# Side-chain replacements in an antibody Fv modelled against a BrnT family toxin

Target, a BrnT family toxin from Pseudomonadota: MDYIKKKEFEWDEDKNSKCKKLRGFQFKDITNAFLDPHRCITPDTRHDYGEERFELLAKHDEILFVVIYTFREEAIRIISARKANEREKKRYKNHAHYG

Starting Fv: VH: EVQLVESGGGLVQPGGSLRLSCAASGFDFSIYTMHWVRQAPGKGLEWVAYINLYSGSIYYADSVKGRFTISADTSKNTAYLQMNSLRAEDTAVYYCARELFYSLPVGIAYWGQGTLVTVSS VL: DIQMTQSPSSLSASVGDRVTITCRASQSISYNLAWYQQKPGKAPKLLIYSERRLRSGVPSRFSGSRSGTDFTLTISSLQPEDFATYYCQQTKSPPLTFGQGTKVEIK

The site comprised helical F34 and L35, strand residues R39, I41, P43, F54, Y69–F71, A75 and I76, and loop residues including E8, F9, E52, E73 and E74. Initially, CDR-H3 lay across a hydrophobic patch spanning F34, F71 and I76, while CDR-L2 met F71, E73 and E74.

Numbering is sequential along each chain. Antibody residues carry VH or VL, and unprefixed residues belong to the target. All structures and binding effects were computed, and none was measured experimentally.

## VH F101L/S103W and VL Y49D/R55Y

These replacements made predicted binding much weaker than for the starting design, the current lead. No reliable pose emerged. VH F101 had contacted E8, F71 and E74–I76, VH S103 had hydrogen-bonded to E8 and R39, VL Y49 had rested on F71, and VL R55 had paired with E74. Disturbing any of these could have been responsible.

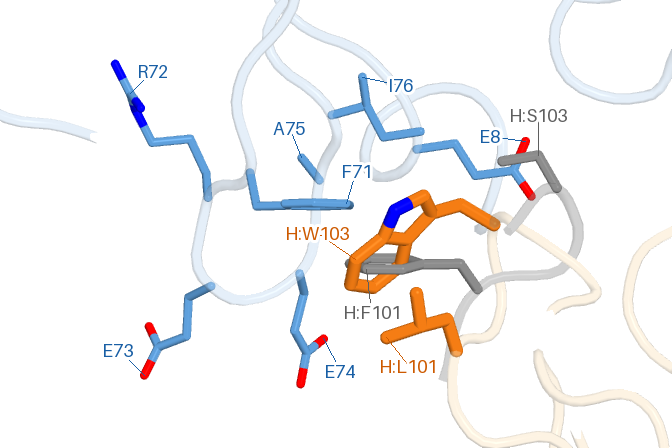
VH S103W/F101L near E8, F71 and E74, with old side chains gray, new ones orange and target residues blue. In every panel, a dashed line is a polar contact in that particular model; the text goes by what most predictions agree on, which may be fewer bonds.

## VH D28W/Y54K/Y110M and VL R52K

This variant scored far below the current lead and could not be placed confidently. Of the replaced residues, only VH Y54 in CDR-H2 had made a firm contact, with L35. A charged lysine may have suited that hydrophobic partner poorly.

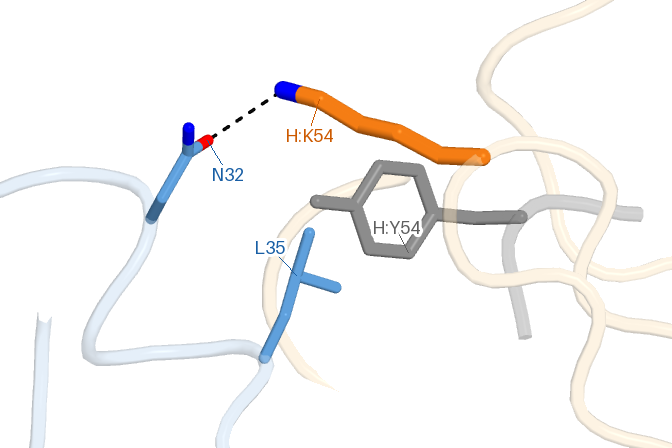
VH Y54K beside target N32 and L35.

## VH Y102V/S103A and VL Y31G

Predicted affinity decreased. VH V102 and A103 still packed against L35, but both positions lost their hydrogen bonds to E8. In CDR-L1, glycine removed the ring that had covered P43 and F54, so both polar and nonpolar losses probably contributed.

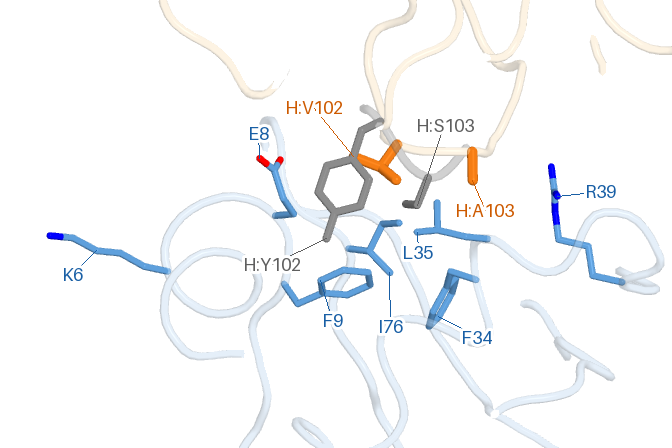
VH S103A/Y102V near E8, F34, L35 and R39.

## VH Y102R and VL R53F/S56N

This combination was predicted to strengthen binding and became the current lead. In CDR-L2, VL F53 gave up a hydrogen bond to the F71 backbone but packed against E52, F54 and F71, a plausible fit for an aromatic ring. VL N56 added hydrogen bonds to E73 and E74. VH R102 kept its backbone bond to E8 and gained a bond to target N32, while VL E51 no longer lay near the like charge of E52. The individual contributions could not be separated.

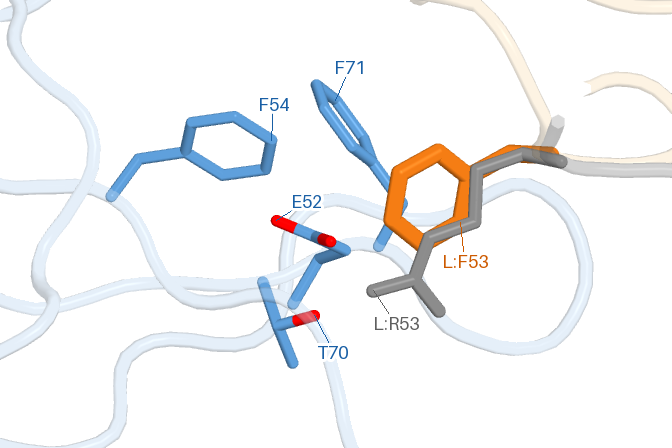
VL R53F beside E52, F54 and F71.

## VH L100N/L104F/P105D and VL R55Y

Predicted affinity fell sharply, and the model found no dependable pose. VH L104 had sat among F34, Y69, F71 and I76, where a larger, rigid ring may not have fitted. The variant also made two nonpolar CDR-H3 residues polar and removed the arginine paired with E74.

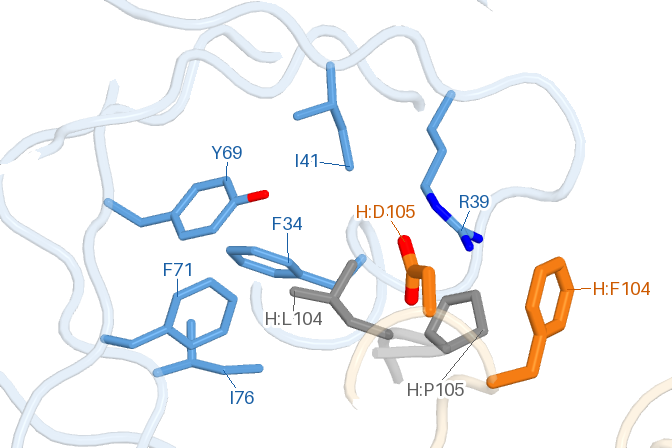
VH L104F/P105D overlaid on the earlier pose, near F34, R39, Y69 and F71.

## VH L100I and VL Y31W/R55P

Binding was predicted to be much weaker. VH I100 still touched E74, and VL W31 added T42 to the tyrosine's contacts. VL P55, however, only grazed E73 and E74, and some packing on F71 and L35 disappeared. Losing the salt bridge to E74 was a likely cost, and proline may also have distorted CDR-L2.

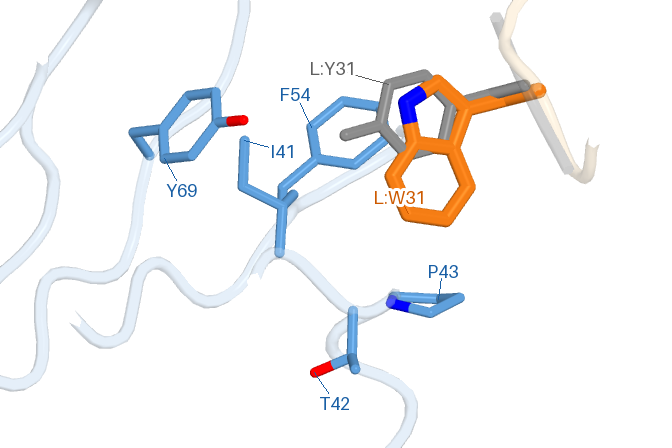
VL Y31W against I41, T42, P43 and F54.

## VH S103I and VL S30I/Y49H

The variant scored below the current lead. VH I103 packed against F9, F34, L35 and I76 and bonded to R39 through its backbone. VL I30 reached P43, and VL H49 stayed on F71. Around E8, the hydrogen bonds from VH 103 and the VH 102 backbone vanished, although VH R102 gained a salt bridge. These mixed changes did not clearly explain the decline.

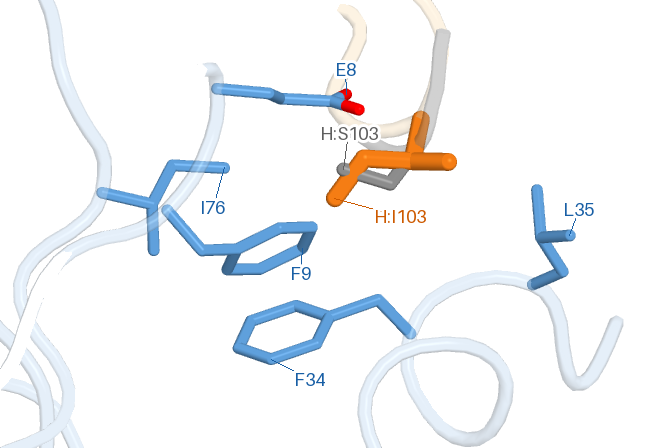
VH S103I among E8, F9, F34, L35 and I76.

## VH R102Q/S103V and VL N32R/K92G

Predicted affinity increased, and all four replacements were carried forward into the current lead. VH V103 exchanged the serine's bonds to E8 for a backbone bond to R39 and kept its packing on F34 and L35, which suit a small hydrophobic side chain. VH Q102 preserved the backbone bond to E8.

In CDR-L1, VL R32 reached the target where the shorter asparagine had made no stable contact, hydrogen-bonding to the I41 backbone and packing against G99. VL G92 in CDR-L3 made no lasting contact. The added reach of VL R32 may have helped, but it was not tested alone.

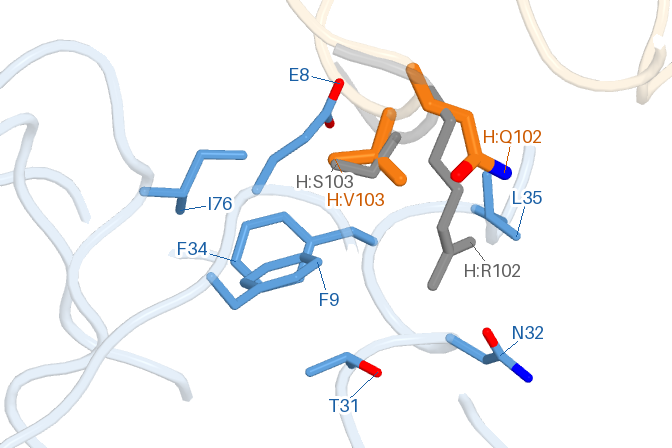
VH S103V/R102Q near E8, target N32, F34 and L35.

## VH Y32F/L100N/F101Y/V103M

This set was predicted to weaken binding greatly, and its pose was unresolved. Phenylalanine at VH 32 lacked the hydroxyl available for bonding to E8, and VH L100N replaced a side chain that had packed on E74. The larger residues at VH 101 and 103 may also have crowded the hydrophobic patch.

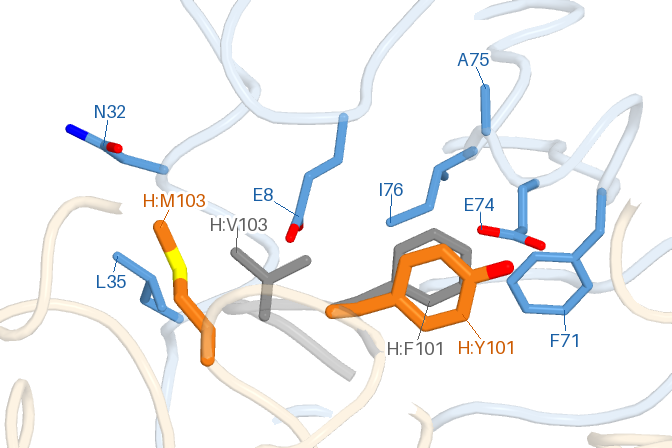
VH F101Y/V103M overlaid on the earlier pose, near E8, L35, F71 and I76.

## VH Q102Y and VL R32N/N56S

Restoring these three starting residues lowered predicted affinity. VH Y102 kept the backbone bond to E8 and added packing on K5, E8 and L35. VL N32 lost I41 and G99, however, and VL S56 touched E73 and E74 without hydrogen-bonding to them. The light-chain losses offered the likelier explanation.

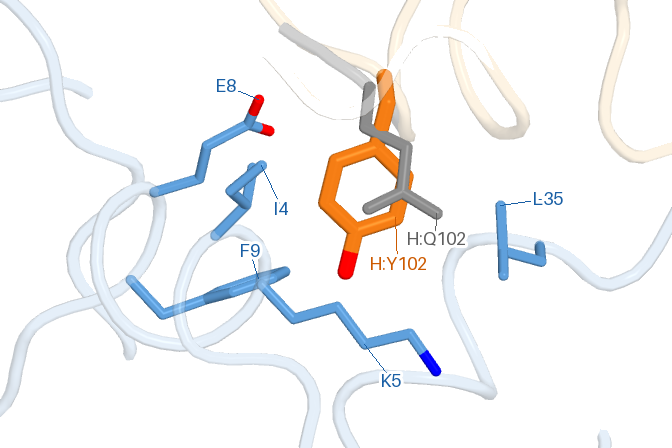
VH Q102Y near K5, E8 and L35.

## VH V103W and VL Y49G/F53V/R55Y

Predicted binding was far weaker, with no credible pose. The variant stripped two rings from F71, those of framework residue VL Y49 and of VL F53, and removed the salt bridge to E74. Tryptophan at VH 103 may additionally have been too bulky beside F34 and L35.

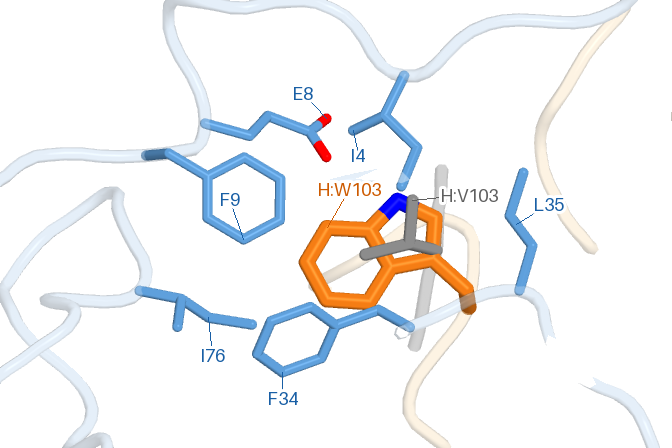
VH V103W near F9, F34, L35 and I76.

## VH Y54F/L100H and VL Y49L/N56R

This variant scored below the current lead. VH F54 kept L35 and added Y3, and VL L49 still packed on F71, but VH H100 made only marginal contact with E74. VL R56 formed no salt bridge despite its acidic neighbours and lost the bond to the E73 backbone. The bond from VL R32 to I41 also disappeared. Added positive charge apparently did not make up for these specific contacts.

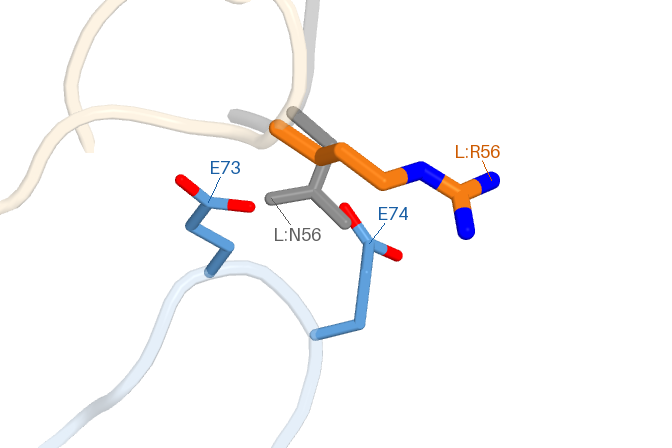
VL N56R beside E73 and E74.

## VH F101M and VL R32A/R52K

Predicted binding was weaker. VH M101 retained the phenylalanine's partners except E8, while VL A32 no longer reached I41 or G99 and VL N56 lost its bond to E73. VL K52 gained a salt bridge to E52, which seemingly could not offset those losses.

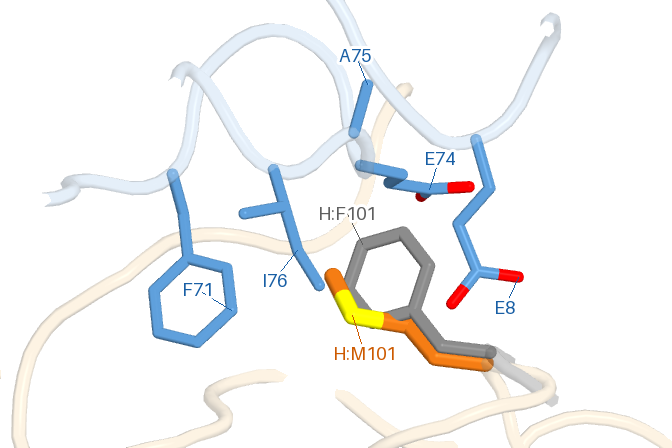
VH F101M among E8, F71, E74, A75 and I76.

## VH Y54M/F101E and VL F53D/N56L

Predicted affinity dropped steeply, and no convincing pose was obtained. Two rings that had packed on F71 became carboxylates, at positions close to E8, E74 and E52. Lost packing and charge repulsion were both plausible causes. VL L56 also lacked the amide available for bonding to the E73 backbone.

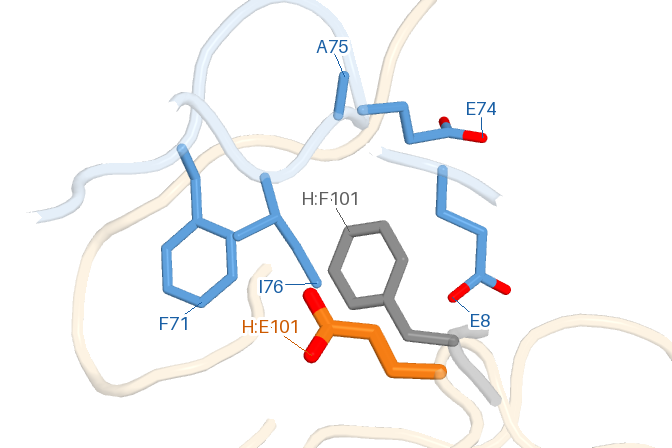
VH F101E overlaid on the earlier pose, near E8, F71 and E74.

## VL S30N/Y31R/S50G/F53Y

These replacements were predicted to weaken binding markedly. VL R31 formed a salt bridge with E52 but abandoned I41, P43 and F54, although VL N30 now touched P43. VL Y53 kept only F71, and VL N56 lost E73. With both VL 31 and 53 disengaged from F54, a new ion pair appeared to be a poor substitute for aromatic packing.

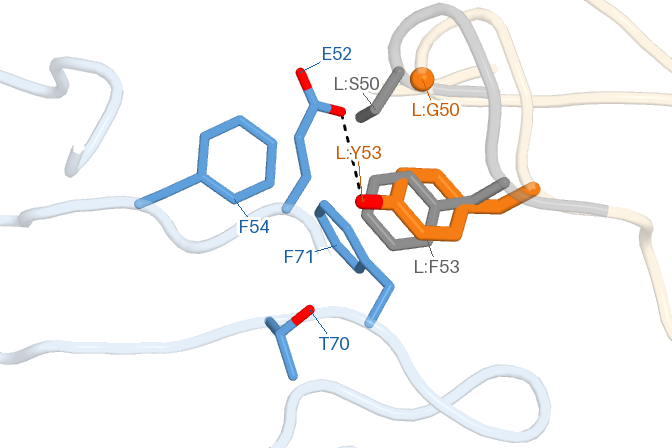
VL F53Y/S50G near E52, F54 and F71.

## VH V103S and VL R32L/F53I

Predicted affinity decreased. VH S103 regained its bonds to E8 but left F34, L35 and R39. VL L32 packed on I41 without the arginine's hydrogen bond, whereas VL I53 kept all of the phenylalanine's partners. VH L100 also lost E74, VH L104 lost F71 and VL Y31 lost F54, suggesting a generally looser fit.

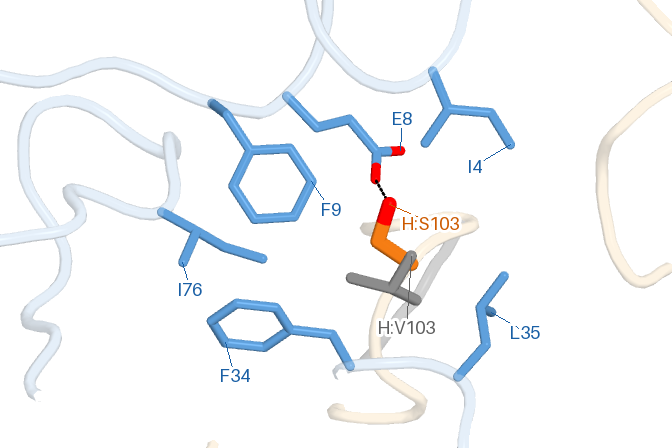
VH V103S near E8, F9, F34 and L35.

## The final design

The best design overall carried VH Y102Q/S103V and VL N32R/R53F/S56N/K92G. Its predicted binding was much stronger than that of the starting Fv, and its interface was modelled with moderate confidence.

Final Fv: VH: EVQLVESGGGLVQPGGSLRLSCAASGFDFSIYTMHWVRQAPGKGLEWVAYINLYSGSIYYADSVKGRFTISADTSKNTAYLQMNSLRAEDTAVYYCARELFQVLPVGIAYWGQGTLVTVSS VL: DIQMTQSPSSLSASVGDRVTITCRASQSISYRLAWYQQKPGKAPKLLIYSERFLRNGVPSRFSGSRSGTDFTLTISSLQPEDFATYYCQQTGSPPLTFGQGTKVEIK

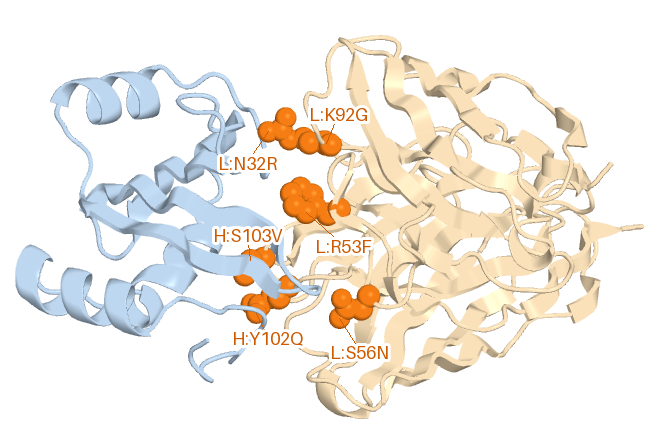
The final complex, with the target pale blue, the Fv pale orange and side chains differing from the start as orange spheres.

## What the target wants from a binder

Because replacements always came in groups, preferences at single positions remain inferences. The predictions favored a hydrophobic CDR-H3 core, with phenylalanine at VH 101 and leucine at VH 104 against F71 and I76, leucine at VH 100 against E74, and a compact valine at VH 103 against F34 and L35. Aromatic rings at VL 31, 49 and 53 covered the surface from I41 and P43 to F54 and F71, while VH Y54 covered L35.

Around this core, the favored polar contacts were VL R55 to E74, VL N56 to E73 and E74, VL R32 to the I41 backbone, and VH Y32 and the VH 102 backbone to E8. Every variant that replaced VL R55 scored far below its lead, and all that replaced VH F101 or VL R32 scored below theirs. The predictions also argued against tryptophan or methionine at VH 103, acidic residues facing F71 and its neighbouring glutamates, and giving up established packing or hydrogen bonds for a salt bridge to E52.